# Side-chain replacements in a minibinder against a subtilisin inhibitor domain

The starting design was a 94-residue minibinder modelled against a subtilisin inhibitor domain-containing protein from Archangiaceae. Structures and outcomes alike were computed rather than measured, with each effect drawn from a comparison of predicted interfaces.

Target: MTKMNAVLGCAVAAVLAGSAAWAGSRYGYPVFVDLTQRKAYGTLGAARNSTDATQFISCDVHAHKDGSKEMSCSARNTSGTYVYCTSTVAGLVDSARGISGDSFVFFEWDSSGACTYLGIGHSSEYAPKQL

Starting design: QANYDGIDDRELREAFETVFRATSLVINGEELAEEFKATLKRFREKYPKEFEKHVGADLKKQFSGEVYEKAMAFVKALASGTLDEAAAELRAAN

Predicted starting complex, target first:
């Protein structure tokens, strides 16, 4: 019992001492949803690394054997507000392929639920997904 | 969260895409445009059984908890032919 307390104290102190941050700039967006302006955004790494199990942001692309393609984007913020859009517009489909594990994703939709904009950012400021 | 994986028929995929877009708008309090409502009515009438078979599985991927239950009730009401009532129930329950 007393030996375990001493070992635990040393381990805790070592972890705290080793927490020095890198000098590079860091930034991340929690998932944001604006239903009035019909936009949503976030960084995939920050959303994944968050202790919030509710939030996510995602886009995907589907290709079918008849040659047709579509993309979709969805997001849920910390409050559970969920949004979803789709598009067959080639520019949006092609852009959705560019998303990676550390991307910033920004999308918009219209009153028919169609995606009308997809912005993708890659910045050294955005953390990668971590386990 | 794919919502129409494994569906080869383009018109059927468009129908499911339309249902999920409508569900997303309605749960957030949006009004559906009249041509959008007409599209939903046409697809409901053409694919009533496919909605129940495929939409349920895809709704579970896209929605969870109480939102899933409301979205499923909305889709079932769409299948019954009461689109405006279904939309109102989903908004009120949300």
């Amino acid at each position: 019992m007393t030996k375990m307390n001493a070992v635990l104290g040393c381990a805790v102190a070592a972890v705290l001492a080793g927490s020095a941050a890198w000098a590079g700039s860091r930034y991340g967006y929690p998932v944001f949803v604006d239903l009035t302006q019909r936009k949503a955004y976030g960084t995939l790494g920050a959303a994944r690394n968050s202790t919030d199990a509710t939030q996510f942001i995602s886009c995907d692309v589907h290709a079918h054997k008849d040659g047709s393609k579509e993309m979709s984007c969805s997001a849920r913020n910390t409050s559970g507000t969920y949004v979803y859009c789709t598009s067959t517009v080639a520019g949006l489909v092609d852009s959705a392929r560019g998303i990676s594990g550390d991307s910033f994703v920004f999308f918009e939709w219209d009153s028919s639920g169609a995606c009308t904009y997809l912005g993708i950012g890659h910045s050294s400021e955005y953390a990668p997904k971590q386990l | 969260q794919a919502n129409y994986d494994g569906i080869d028929d383009r018109e059927l995929r468009e129908a499911f895409e339309t249902v999920f877009r409508a569900t997303s708008l309605v749960i957030n309090g949006e009004e559906l445009a009249e041509e959008f409502k007409a599209t939903l009515k046409r697809f409901r009438e053409k694919y009533p059984k496919e909605f129940e078979k495929h939409v349920g599985a895809d709704l579970k991927k896209q929605f969870s908890g109480e939102v899933y239950e409301k979205a499923m009730a909305f889709v079932k009401a769409l299948a019954s032919g009461t689109l405006d009532e279904a939309a109102a129930e989903l908004r009120a329950a949300n």

The binder's first helix lay against the target strand running through Tyr82, Tyr84 and Thr86. From this helix, Phe20 and Arg21 rested on the strand, while Ser24 and Asn28 hydrogen-bonded to its backbone. Binder Arg21, Leu25 and Phe36 reached the target loop containing Ser112 and Gly113, and binder Gln62 and Phe63 leaned on target Tyr82. Salt bridges joined binder Arg10 and Glu30 to target Asp66 and Arg38, respectively.

## 1. Arginine in place of Glu17

Introducing arginine in place of Glu17 gave a predicted improvement in binding. The glutamate, in the first helix, had rested against target Thr86. Arginine kept that contact and reached target Glu70, forming a salt bridge. A positive side chain probably suited this acidic neighbour better than a negative one. The replacement was carried forward.

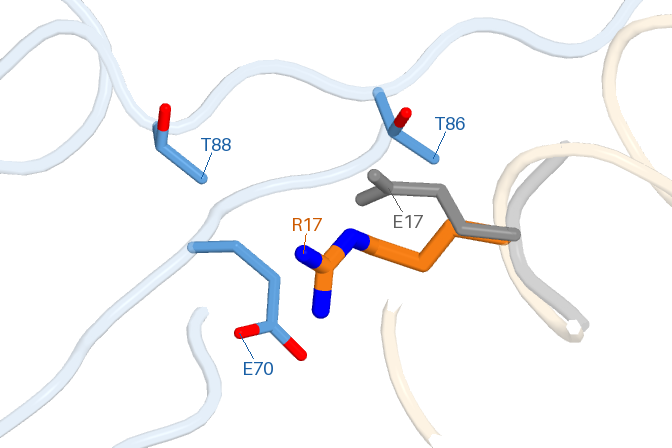
Arginine (orange) in place of binder Glu17 (gray), with target Glu70, Thr86 and Thr88 in blue. The close-ups each come from a single predicted structure, whose polar contacts are dashed; some don't hold up in repeat predictions, and the text doesn't count them.

## 2. Methionine in place of Asn28

With methionine in place of Asn28, the binder was predicted to hold the target far less firmly. Asparagine had touched target Leu35 and hydrogen-bonded to the backbone of target Tyr82. The variant could not be placed reliably on the target, possibly because methionine lacks the amide that made this bond. Asn28 was retained.

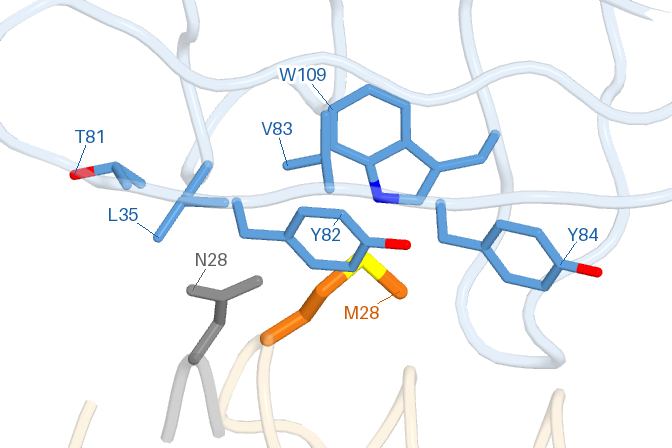
Methionine in place of binder Asn28, with target Leu35, Thr81, Tyr82, Val83, Tyr84 and Trp109.

## 3. Isoleucine in place of Ala2

The change to isoleucine in place of Ala2 helped predicted binding. Alanine, in the binder's N-terminal loop, had made no consistent contact, whereas isoleucine grazed target His62 and Tyr84. Binder Gln62 lost a hydrogen bond to target Tyr82. Extra nonpolar surface near two rings may have helped, although such light contact explained little. Ile2 joined Arg17 in the best design so far.

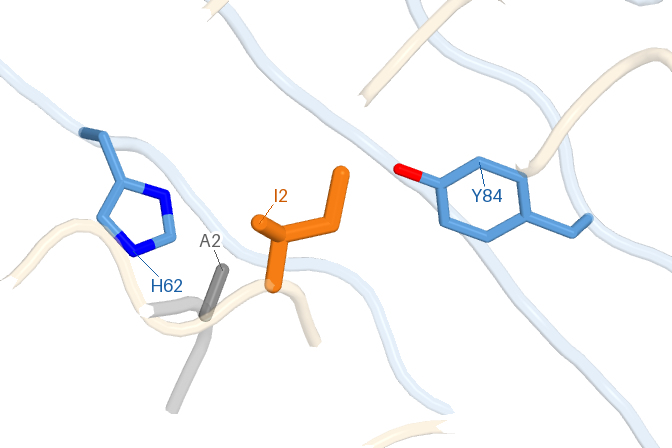
Isoleucine in place of binder Ala2, with target His62 and Tyr84.

## 4. Lysine in place of Arg21

The mutant with lysine in place of Arg21 looked like a large step backward in the prediction. Arginine had lain against target Tyr84, Thr86 and Gly113, hydrogen-bonding to Thr86 and the Ser112 backbone. With lysine, no dependable binding arrangement emerged. Positive charge alone was apparently insufficient without the flat guanidinium group, which can donate hydrogen bonds in several directions. Arg21 stayed.

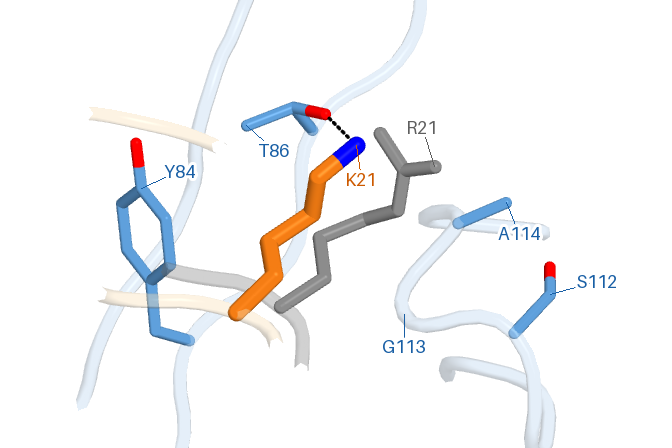
Lysine in place of binder Arg21, with target Tyr84, Thr86, Ser112, Gly113 and Ala114.

## 5. Tryptophan in place of Lys61

For tryptophan in place of Lys61, binding was expected to fall sharply. The lysine, in the third helix, had no regular partner on the target. Tryptophan settled against target Phe56, and binder Gln62 regained its hydrogen bond to target Tyr82. These added contacts did not explain the decline, and the replacement was dropped.

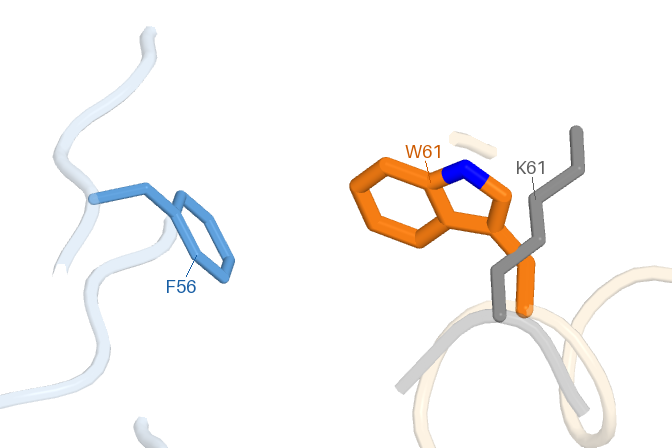
Tryptophan in place of binder Lys61, with target Phe56.

## 6. Glutamate in place of Lys49

Glutamate in place of Lys49 left the design about an equally good binder, as modelled. Neither side chain at this loop position made lasting contact with the target, which probably explained why reversing the charge mattered so little. The best design so far kept Lys49.

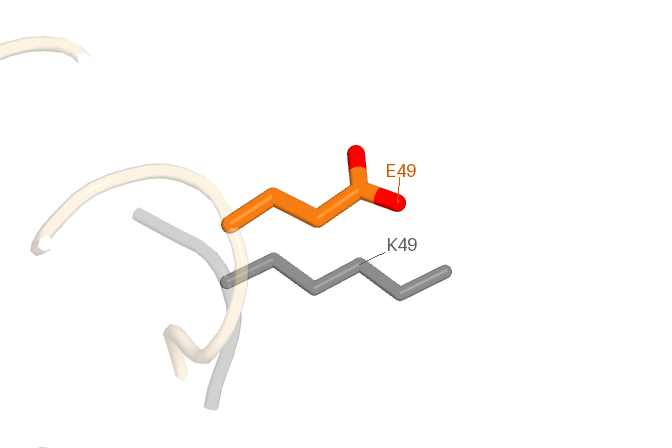
Glutamate in place of binder Lys49, with no target residue near enough to be drawn.

## 7. Tyrosine in place of Asp8

Introducing tyrosine in place of Asp8 brought a decline in computed binding. The aspartate, in the loop before the first helix, had formed a salt bridge with target Lys65, whereas tyrosine found no stable partner. Binder Leu25 and Ile27 gained contacts with target Ser111 and Tyr82, respectively, but binder Arg21 lost its hydrogen bond to target Thr86. The polar losses seemed to outweigh the new packing, and Asp8 was kept.

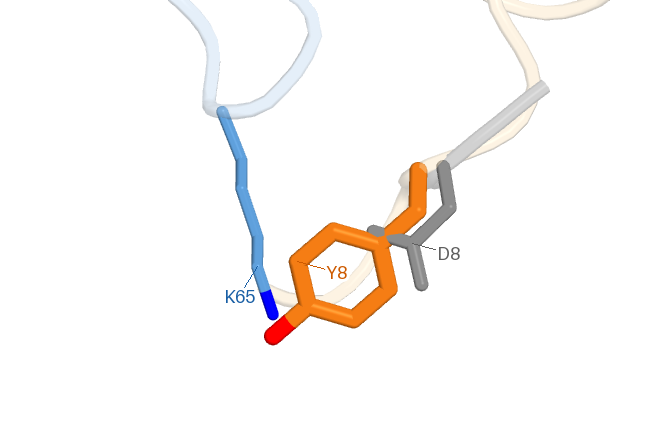
Tyrosine in place of binder Asp8, with target Lys65.

## 8. Glutamine in place of Arg17 and arginine in place of Phe63

With glutamine in place of Arg17 and arginine in place of Phe63, the modelled binder held the target less firmly. Glutamine still touched target Thr86 but, being neutral, lost the salt bridge to target Glu70. Arg63, in a binder loop, gave up the phenylalanine's contact with target Tyr82. Binder Gln62 also left that ring, while binder Val67 met it and binder Ile2 settled on target Tyr84. Either replacement could have caused the decline, and neither was kept.

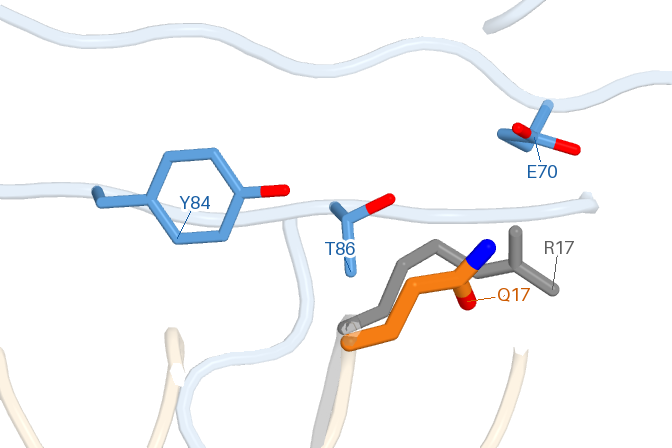
Glutamine in place of binder Arg17, with target Glu70, Tyr84 and Thr86.

## 9. Glutamate in place of Phe36 and histidine in place of Gln62

The change to glutamate in place of Phe36 and histidine in place of Gln62 hurt predicted binding severely. Phe36, in the second helix, had touched target Ser112, and Gln62, in the third, had touched target Tyr82. The variant's position on the target was uncertain. A charge where an aromatic ring had been may have disturbed packing, but the two effects could not be separated. Both replacements were discarded.

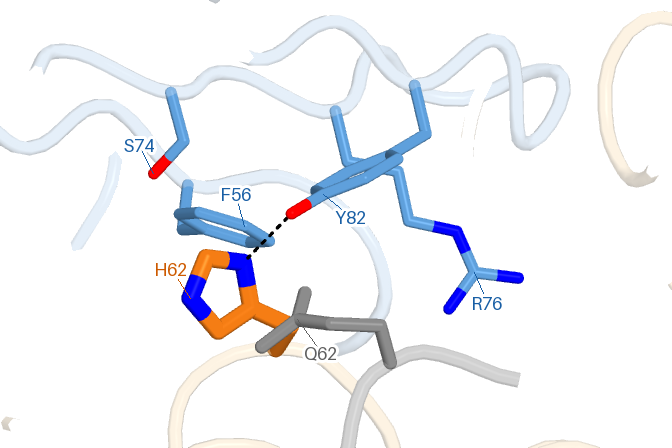
Histidine in place of binder Gln62, with target Phe56, Ser74, Arg76 and Tyr82.

## 10. Leucine in place of Ile2

The mutant with leucine in place of Ile2 looked like a step backward in computed binding. Leucine did not maintain isoleucine's light contact with target His62 and Tyr84. Binder Gln62 gained a hydrogen bond to target Tyr82, while binder Arg21 lost one to target Thr86. Because the side chains are isomers, shape probably mattered more than hydrophobicity here. Ile2 remained.

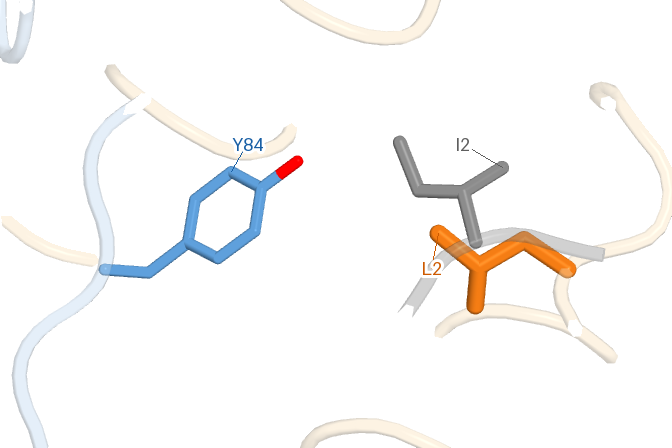
Leucine in place of binder Ile2, with target Tyr84.

## 11. Histidine in place of Asn28 and methionine in place of Phe63

For histidine in place of Asn28 and methionine in place of Phe63, binding was expected to fall steeply. Both original residues had engaged target Tyr82, asparagine by a backbone hydrogen bond and phenylalanine by packing. The variant yielded no trustworthy complex and was set aside. As in trial 2, a larger residue at binder position 28 may have fitted poorly, though Met63 could also have contributed.

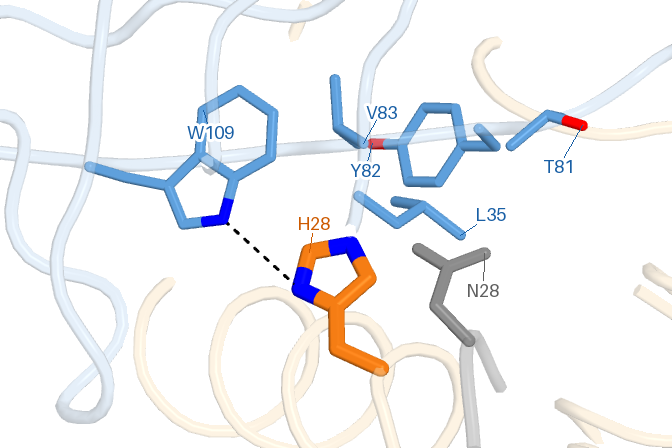
Histidine in place of binder Asn28, with target Leu35, Thr81, Tyr82, Val83 and Trp109.

## 12. Methionine in place of Arg21

Methionine in place of Arg21 left the design a far weaker predicted binder, with no reliable placement on the target. Methionine offers a long chain for packing but cannot donate arginine's hydrogen bonds to target Thr86 and Ser112. Together with the lysine result, this suggested that the site needed the guanidinium group itself. Arg21 was again retained.

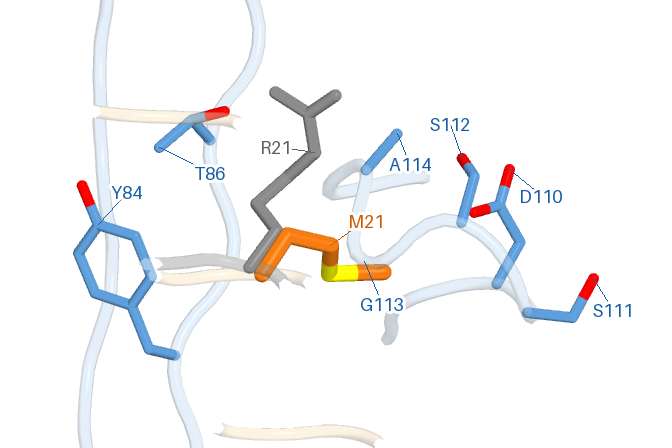
Methionine in place of binder Arg21, laid onto the earlier design's pose, with target Tyr84, Thr86, Asp110, Ser111, Ser112, Gly113 and Ala114.

## 13. Valine in place of Ser24

Introducing valine in place of Ser24 produced a large improvement in predicted binding. Serine, in the first helix, had hydrogen-bonded to the backbone of target Tyr84. Valine gave up that bond and nestled against target Tyr82 and Val83. Binder Ile2, Asn3 and Phe20 gained packing with target Tyr84, His62 and Tyr82, respectively, while binder Tyr4 left target His62 and His64. A compact nonpolar group apparently suited this largely hydrophobic stretch better than a hydroxyl. Val24 was carried forward.

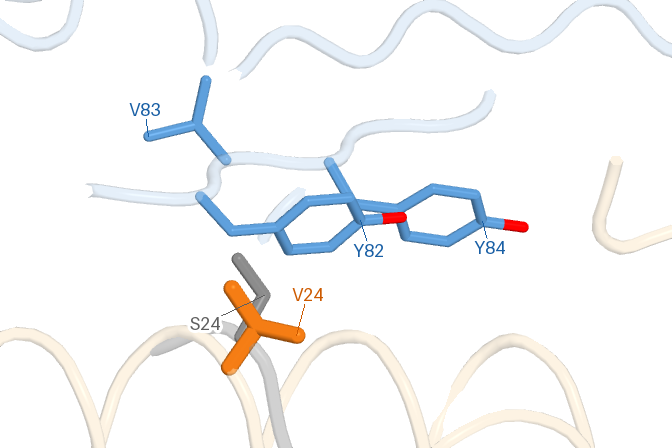
Valine in place of binder Ser24, with target Tyr82, Val83 and Tyr84.

## 14. Valine in place of Arg13

With valine in place of Arg13, the binder was computed to hold the target less firmly. From the first helix, arginine had lain against target His64, formed a salt bridge with target Asp66 and hydrogen-bonded to target Ser68. Short, uncharged valine did none of this. Binder Arg10 shifted from target Ser68 to His64 and Glu70, apparently without compensating, and binder Asp8 lost its salt bridge to target Lys65. Arg13 stayed.

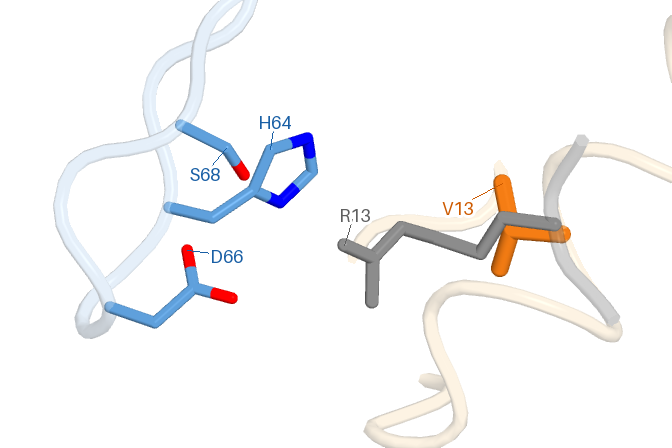
Valine in place of binder Arg13, with target His64, Asp66 and Ser68.

## 15. Alanine in place of Arg10 and isoleucine in place of Phe16

The change to alanine in place of Arg10 and isoleucine in place of Phe16, both in the first helix, helped modelled binding. Arg10 had rested on target Ser68, whereas alanine only brushed target Asp66. Neither residue at position 16 engaged the target consistently. Binder Tyr4 returned to target His62 and His64 as binder Asn3 left His62, and binder Arg21 gained contact with target Cys85. The helix may have seated better, but neither replacement could be credited alone. Both were carried forward.

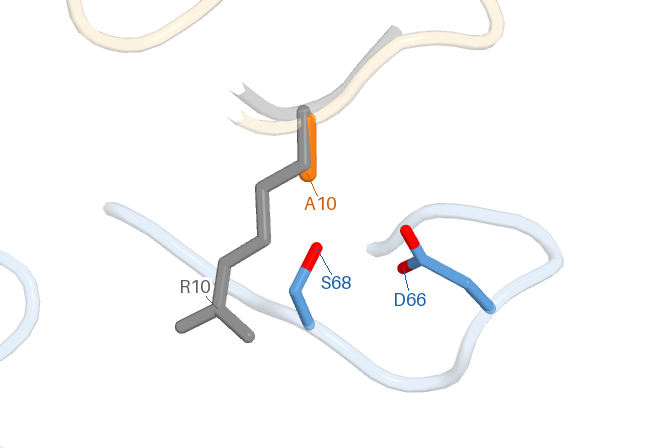
Alanine in place of binder Arg10, with target Asp66 and Ser68.

## 16. Glycine in place of Gln1

The mutant with glycine in place of Gln1 looked about level with the best design so far in predicted binding. Glutamine had lain against target Asp60, which glycine only skimmed. Chain ends are often mobile, so this contact probably contributed little. Gln1 was kept.

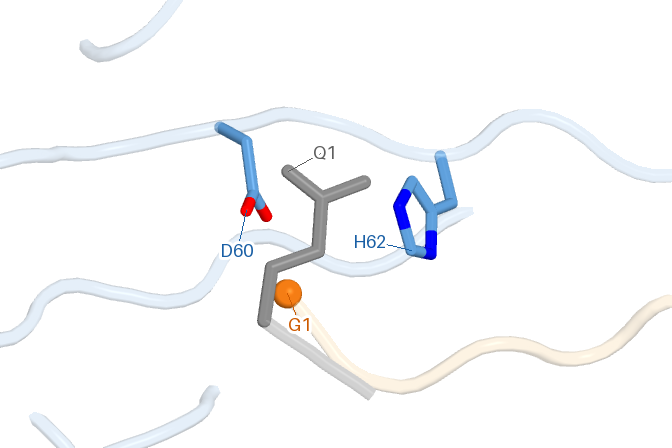
Glycine in place of binder Gln1, with target Asp60 and His62.

## 17. Phenylalanine in place of Ile2 and serine in place of Ala33

For phenylalanine in place of Ile2 and serine in place of Ala33, binding was expected to hold roughly steady. Phenylalanine met target Tyr84 as isoleucine had, and binder loop position 33 remained without lasting contact. Binder Gln1 and Arg21 lost contact with target Asp60 and Cys85, respectively. The ring seemed an adequate substitute, although it was not tested alone. Neither replacement was adopted.

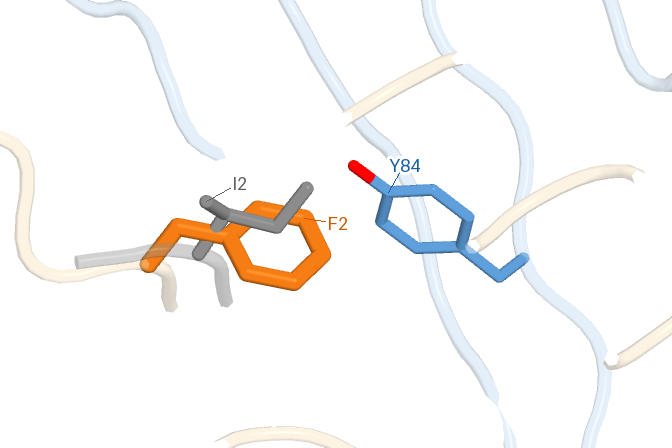
Phenylalanine in place of binder Ile2, with target Tyr84.

## The final design and what the target favored

The best design overall came from trial 15 and combined Ile2, Ala10, Ile16, Arg17 and Val24. It was predicted to bind far better than the starting design, and its interface was modelled with confidence.

Final design: QINYDGIDDAELREAIRTVFRATVLVINGEELAEEFKATLKRFREKYPKEFEKHVGADLKKQFSGEVYEKAMAFVKALASGTLDEAAAELRAAN

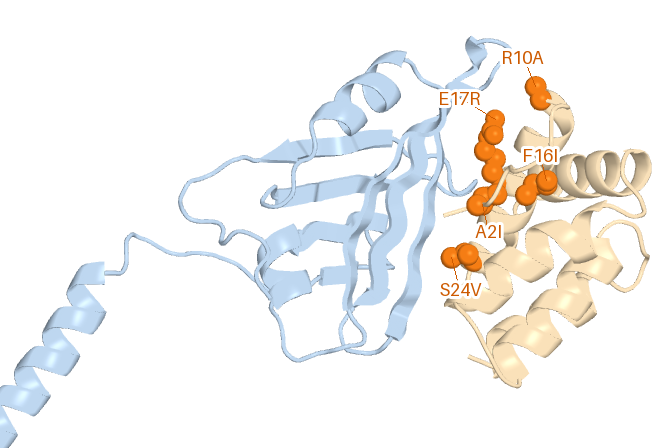
The whole final complex, with the target in pale blue, the binder in pale orange and the side chains that differ from the start as orange spheres.

The predictions favored a first helix fitted closely to the target strand from Tyr82 to Thr86. At binder position 24 they preferred compact, nonpolar valine to serine, alongside Phe20 on the two target tyrosines. They also favored two specific polar anchors in the binder: Arg21, linking target Thr86 to the backbone of Ser112 and Gly113, and Asn28, bonded to the backbone of target Tyr82.

Around this core, the predictions favored complementary charges, with binder Arg13 facing target Asp66, binder Arg17 facing target Glu70, and aspartate over tyrosine at binder position 8, near target Lys65. Binder position 2 did best with a hydrophobic side chain that reached target Tyr84, namely isoleucine or perhaps phenylalanine. Binder Ala10 and Ile16 were supported only as a pair.

The predictions argued against lysine or methionine at binder position 21, bulkier residues at 28, valine at 13 and tryptophan at 61, despite the contact that tryptophan added. They also leaned toward keeping binder Phe36 against target Ser112, and binder Gln62 and Phe63 against target Tyr82, although each of these was changed only alongside another replacement.